Redesigning a minibinder against a bacterial NIPSNAP domain-containing protein

The binder covered a surface of a bacterial NIPSNAP domain-containing protein made of both helices and strands, where methionine and aromatic side chains lay among polar and charged ones. All structures and binding effects described here were computed, and none was measured.

Target sequence: MFLIRDIMYCQPGKARPMVEKFKALARLTDKLGFARMRVMTDVSAERYWTVVAEFEVASLEEYTQQTRKSMELPEFQAAMAGYHDLIASGRREIYQLES

Starting binder, 93 residues: MSEKKRKALRHLLDAAENPEKAGGMFGIEFIIYNVINEVEDPEEKKRAKEILRKYPDEVEERVLEKARKLLSSDDEEEAFRELIKTILEVDEQ

A model of the two together, with the target as the first chain:
């Protein structure tokens, strides 16, 4: 089982709009039966205006295919419109769960 | 050129110049997808999306290479057309 952690370092003051986009995305992924997405923001972290999205997957290949398929959905496109206006930079961390 | 189209183009050009902007959950493939969404001709849009799905790595490589050459372009509409042409040509070679 893998934990995928996507870290979005947002433009100053843009974390709240990004959270709203990811909450909408999390509702869509729940409806589609995909892994539950946790969305969180910094209280005390390396950088201000940080949004993190996490999920657990059994297969990295399956995750990639689900993401690509989702991009075609109008609801996904509506939720994620303007994502790149809000982000300054980002990175991905992938962990093997040991428990 | 509409505001949406200009923003999509700008995001791609920014990512070509500063690759860290394509980090996080949605990377270069999504940026390219958003550019394709602004194509006005429905058949051309559909074909570009199919090509991106079939050949994602080649589309990404060629589009970023083209985008880097277009960073100094004064004509946004021409730059947009060149990027779409680049995508469509992936399946024609």
């Amino acid at each position: 089982m893998f934990l995928i952690r996507d870290i979005m370092y947002c433009q100053p003051g843009k974390a709240r709009p990004m959270v709203e986009k990811f909450k909408a995305l999390a509702r869509l992924t729940d409806k589609l039966g995909f892994a539950r997405m946790r969305v969180m923001t910094d209280v005390s972290a390396e950088r201000y205006w940080t949004v993190v999205a996490e999920f657990e997957v059994a297969s990295l290949e399956e995750y990639t295919q689900q993401t690509r398929k989702s991009m075609e959905l109008p609801e996904f496109q509506a939720a994620m419109a303007g994502y790149h206006d809000l982000i300054a930079s980002g990175r991905r961390e992938i962990y093997q769960l040991e428990s | 050129m509409s505001e949406k189209k200009r923003k999509a183009l700008r995001h791609l050009l920014d990512a070509a110049e500063n690759p860290e902007k394509a980090g996080g959950m949605f990377g270069i493939e999504f940026i390219i997808y958003n550019v394709i969404n602004e194509v006005e001709d429905p058949e051309e849009k559909k074909r570009a999306k199919e090509i991106l799905r079939k050949y994602p790595d080649e589309v990404e490589e060629r589009v970023l290479e083209k985008a880097r050459k277009l960073l100094s372009s004064d004509d946004e509409e021409e730059a947009f057309r060149e990027l779409i042409k680049t995508i469509l040509e992936v399946d024609e070679q």

The binder met the target through helix 1, the following loop and helix 2, with a further contact from helix 4. Each round edited the reference, meaning the best design up to that point. Target residues are labelled as such, and all others belong to the binder.

Round 1. K7M, M25E and F26Y changed a lysine salt-bridged to target D85 and two loop residues: M25, which lay against target D6, F22, M37 and F55, and F26, whose partners included target F22, L25, M80 and Y83. The modelled interface deteriorated sharply. No reliable binding pose emerged. A charge placed among nonpolar side chains was a plausible cause, though the edits could not be separated.

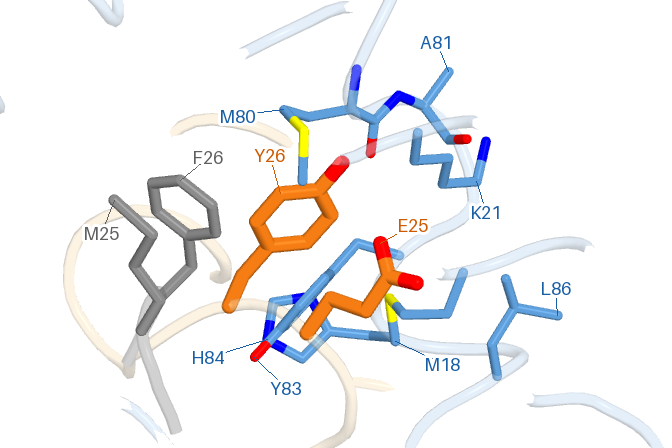
M25E and F26Y laid onto the earlier pose near target M80, Y83 and H84, with old side chains gray, new ones orange and target residues blue. Here and below, any dashes link polar atoms that lie close in one sampled model; some don't hold up in repeat predictions, and the text doesn't count them.

Round 2. M25Y replaced the same methionine, while R53W replaced a helix 3 arginine that only grazed target R68 and E72. Predicted affinity increased greatly, and the variant became the reference. Y25 contacted target D6, F22, L25, F55, F76 and M80. W53 rested on target R68 and M71, and the G23 backbone formed hydrogen bonds with the backbone of target R91 and R92. The larger tyrosine probably filled the pocket between helices and strands better, although W53 may have shared the credit.

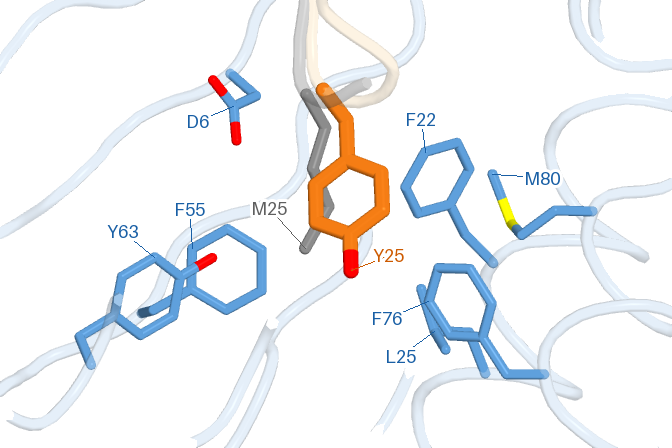
M25Y among target D6, F22, L25, F55, F76 and M80.

Round 3. Y25F removed the hydroxyl from that pocket residue, and E29V replaced a helix 2 glutamate salt-bridged to target R68. The predicted effect was strongly negative. F25 no longer reached target D6 or F55, V29 had no stable partner, and the G23 hydrogen bonds disappeared. Losing either the hydroxyl or the charge pair could have been responsible.

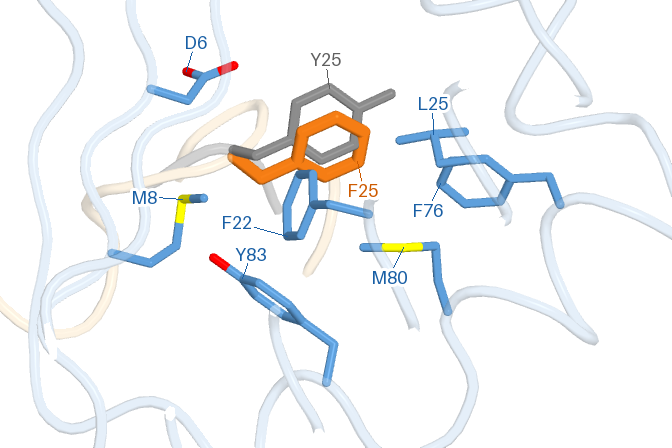
Y25F with target D6, F22, L25 and Y83.

Round 4. D14E lengthened a helix 1 residue with no lasting target contact, and Y25M returned the pocket tyrosine to methionine. Predicted affinity decreased steeply. E14 stayed uninvolved, whereas M25 missed target F55 and G23 again lost its backbone bonds. Position 25 was the likelier cause, perhaps because a flexible chain positioned the loop less well than tyrosine.

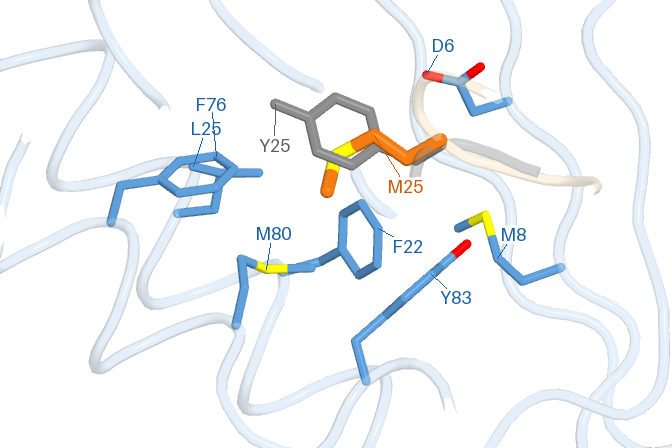
Y25M with target D6, F22, F76 and M80.

Round 5. H11R, F30W and N34M were applied together. H11 had touched target H84, F30 had touched target T67, M71 and F76, and N34 had no regular partner. The combination was predicted to be neutral and was not kept. R11 stayed on target H84, W30 added target S70 and M80, and M34 also reached target M80. Loss of the G23 backbone bonds may have offset the added packing.

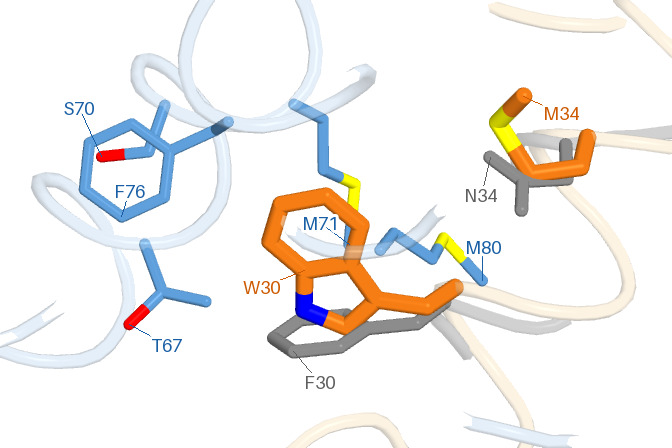
F30W and N34M beside target S70, M71, F76 and M80.

Round 6. G23V replaced the loop glycine bonded to target R91 and R92, Y33F altered a helix 2 ring lying on target M71 and E72, and N34M again replaced the unengaged asparagine. The modelled interface improved, and all three edits entered the reference. V23 traded those backbone bonds for packing against target G90 and R91, F33 kept the tyrosine's partners, and M34 met target Q77 and M80. Y25 shifted toward target M37 and hydrogen-bonded to target D6 and S70. Wider nonpolar coverage probably contributed.

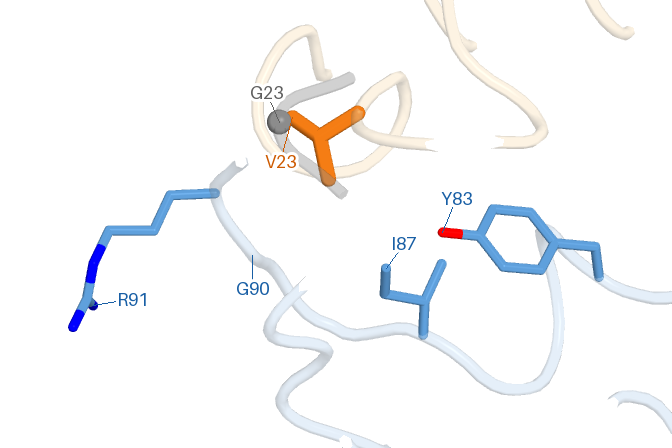
G23V near target Y83, I87, G90 and R91.

Round 7. F33N and W53K put polar side chains in place of rings that had covered target M71 and E72, and target R68 and E72, respectively. The pair was predicted to be deleterious. N33 hydrogen-bonded to the backbone of target M71 and K53 still touched target R68, but neither reached target E72. The new bond apparently did not make up for the lost aromatic surface.

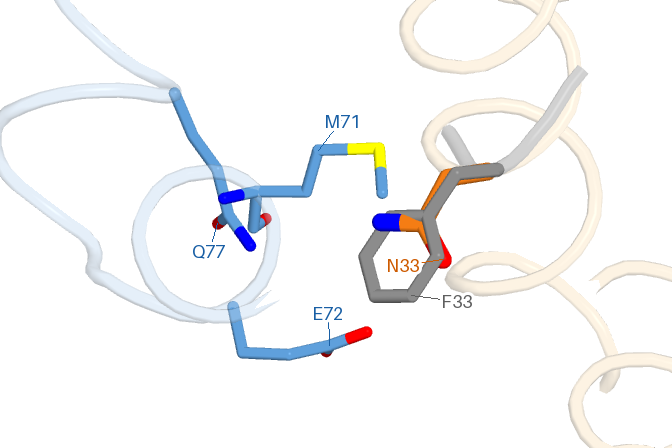
F33N beside target M71, E72 and Q77.

Round 8. Y25F, F30M and F33Q changed three aromatic residues. Y25 had packed against target M37, F55 and F76, F30 against target M71, F76, Q77 and M80, and F33 against target M71 and E72. Predicted affinity decreased. F25 remained in the pocket without the earlier hydrogen bonds, M30 retained only target M71, and Q33 bonded to the backbone of target R68. Thinner packing along helix 2 was a likely contributor.

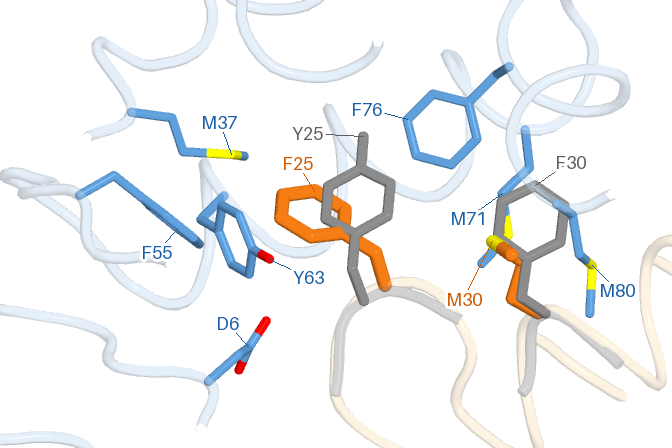
Y25F and F30M with target M37, F55, M71 and F76.

Round 9. I31S shortened an isoleucine resting on target M80 and H84, while F33Q and W53K removed the rings over target R68, M71 and E72. The modelled interface deteriorated severely. S31 and K53 held no stable contacts, and Q33 touched target M71 and bonded to the backbone of target E72. Y25 also left target M37 and F55, suggesting that lost packing elsewhere could unsettle the loop.

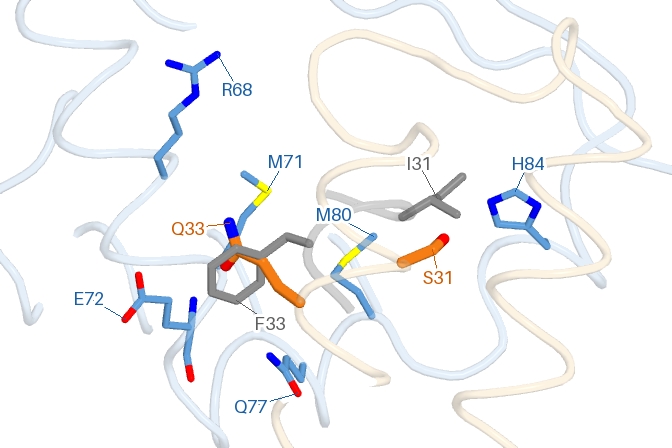
F33Q and I31S near target M71, E72, M80 and H84.

Round 10. K21E reversed the charge of a loop lysine lying on target I87, and F30N replaced the ring spanning target M71, F76, Q77 and M80. The edits were predicted to be highly deleterious. The binder could not be placed with confidence, so no contacts explained the result, but a small amide was probably a poor match for that largely nonpolar patch.

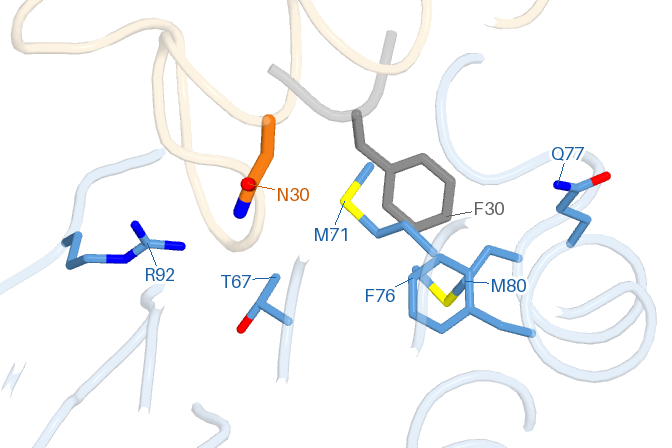
F30N with target M71, F76, Q77 and M80.

Round 11. V23I enlarged the valine on target G90 and R91, and F33G deleted the side chain on target M71 and E72. A large decrease in predicted affinity followed. Again there was no dependable pose. Glycine may have both removed packing and weakened helix 2, while isoleucine may have crowded the loop.

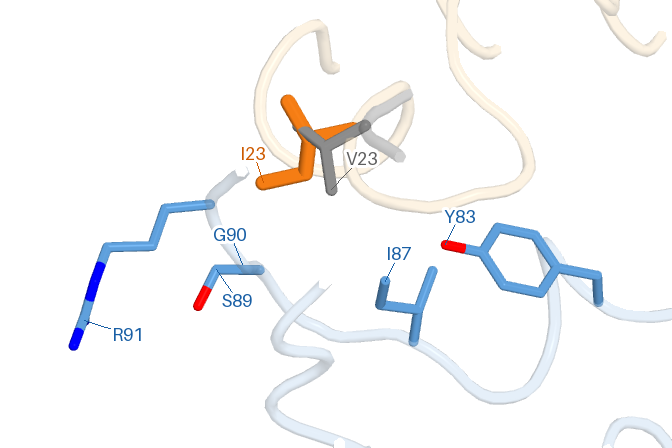
V23I near target S89, G90 and R91.

Round 12. V23L and F33M changed the same valine and phenylalanine, with the same starting contacts. The predicted effect was markedly negative. L23 kept only target G90, M33 kept only target M71, and Y25 moved off target M37 and F55. Both replacements were hydrophobic, so shape appeared to matter at one or both positions.

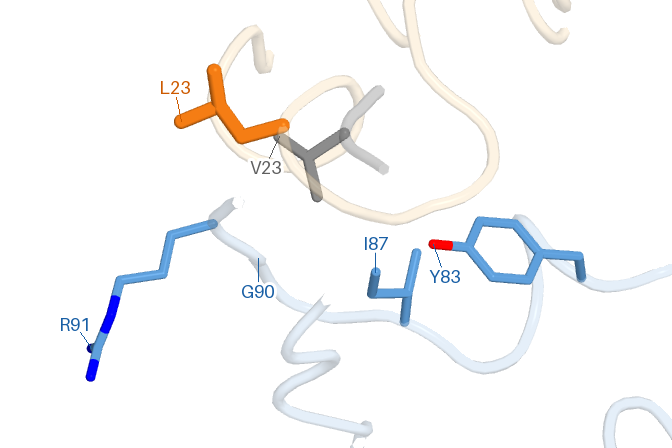
V23L near target Y83, I87, G90 and R91.

Round 13. H11R and F30W replaced a histidine that now just brushed target H84 and the phenylalanine on target M71, F76, Q77 and M80. The predicted effect was positive, and both edits joined the reference. R11 packed against target H84, W30 kept the old ring's partners and added target S70, and Y25 regained target F22. With N34M, these edits had been neutral in round 5, so their value may have depended on V23 or F33.

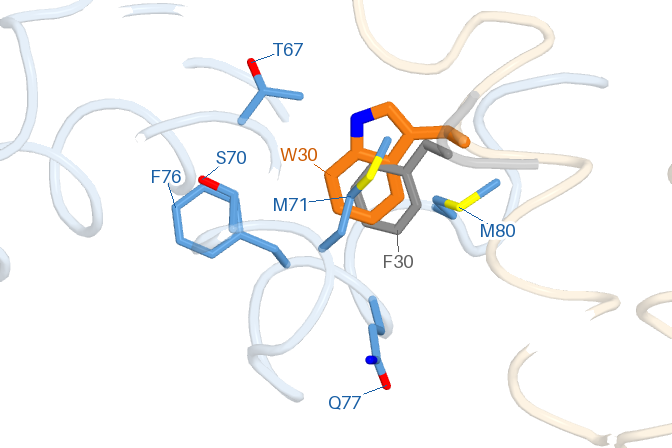
F30W among target S70, M71, F76, Q77 and M80.

Round 14. R11Q replaced the arginine on target H84, and F33Y restored a hydroxyl to the ring on target M71 and E72. The modelled interface deteriorated. Q11 made only glancing contact, Y33 held only target M71, and K49 lost a salt bridge to target E72. The shorter reach of glutamine or the disturbance around target E72 could have accounted for this.

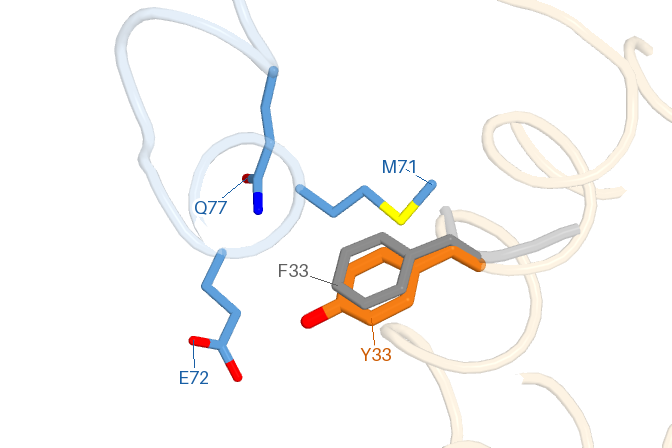
F33Y beside target M71, E72 and Q77.

Round 15. E20I changed a loop glutamate that skimmed target A88, S89 and G90, and Y25F changed the tyrosine now on target F22, M37 and F55. Predicted affinity decreased substantially. I20 settled on target S89, while F25 gained target D6 but lost target F55. These modest shifts did not readily explain so large an effect.

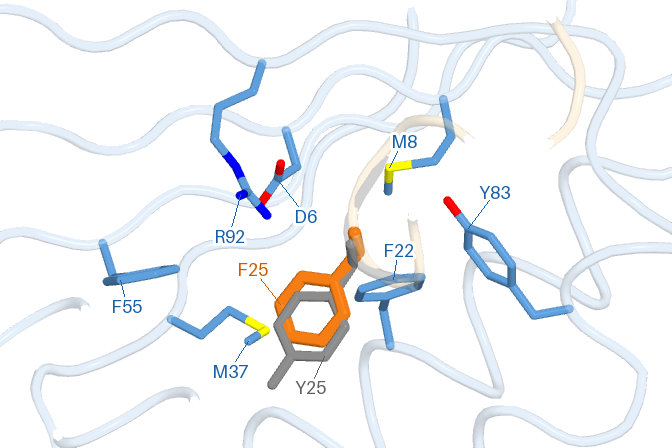
Y25F with target D6, F22, M37 and F55.

Round 16. Y25F was applied to the same pocket tyrosine, this time with I31T at the isoleucine on target H84. The pair was predicted to be strongly deleterious. F25 moved over to target L25, T67 and F76, and T31 scarcely reached target H84. A displaced loop and a smaller, more polar residue 31 may both have contributed.

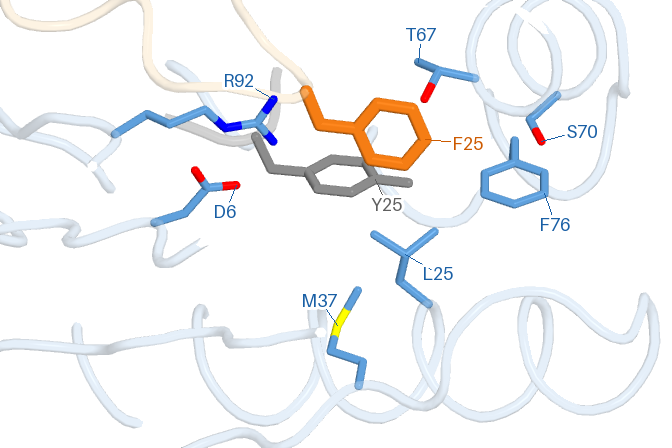
Y25F with target L25, M37, T67 and F76.

Round 17. E20R reversed the charge of the lightly engaged glutamate. F26Y added a hydroxyl to a residue that packed against target L25, A79, M80 and Y83 and bonded through its backbone to target H84. The modelled interface deteriorated greatly. R20 touched target S89 and formed a backbone bond with target G90, but Y26 kept only target M80 and Y83. The hydroxyl probably suited this nonpolar site poorly, although R20 was not ruled out.

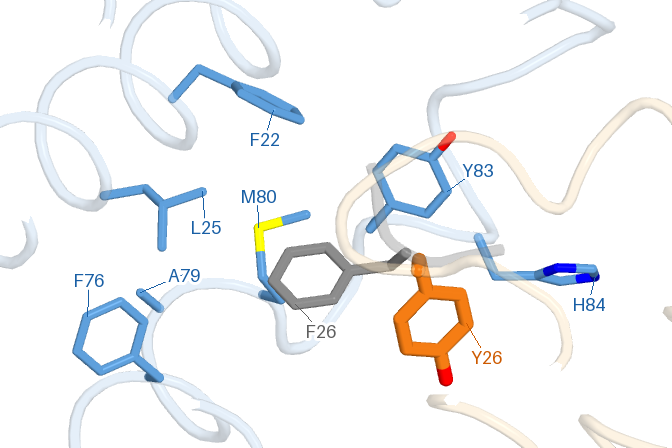
F26Y among target L25, A79, M80, Y83 and H84.

The best design was the reference from round 13, carrying H11R, G23V, M25Y, F30W, Y33F, N34M and R53W. Its interface was modelled with confidence, and its predicted affinity was far above that of the start.

Final binder: MSEKKRKALRRLLDAAENPEKAVGYFGIEWIIFMVINEVEDPEEKKRAKEILWKYPDEVEERVLEKARKLLSSDDEEEAFRELIKTILEVDEQ

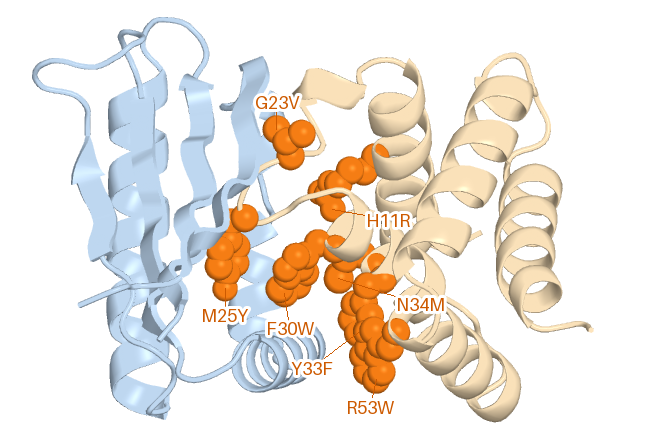
The final complex, with the target pale blue, the binder pale orange and side chains that differ from the start as orange spheres.

The predictions favored a binder that set an aromatic loop into the pocket and laid a hydrophobic helix face beside it. Because edits always came in groups, the preferences at single positions remained inferences. In the loop, they favored tyrosine at 25 against target F22, M37 and F55, phenylalanine at 26 against target L25, A79, M80 and Y83, and a compact valine at 23 on target S89 and G90. The loop backbone supplied hydrogen bonds to target Y83 and H84.

On helix 2, the favored set was a large aromatic at 30 across target M71, F76 and M80, isoleucine at 31 on target H84, phenylalanine at 33 on target M71 and E72, and methionine at 34 on target Q77 and M80. Around these, R11 covered target H84, W53 covered target R68, and K49 paired with target E72. The predictions disfavored every variant that replaced Y25, even with phenylalanine, added a hydroxyl at 26, enlarged V23, or exchanged the packing residues at 30, 31, 33 or 53 for smaller or polar ones.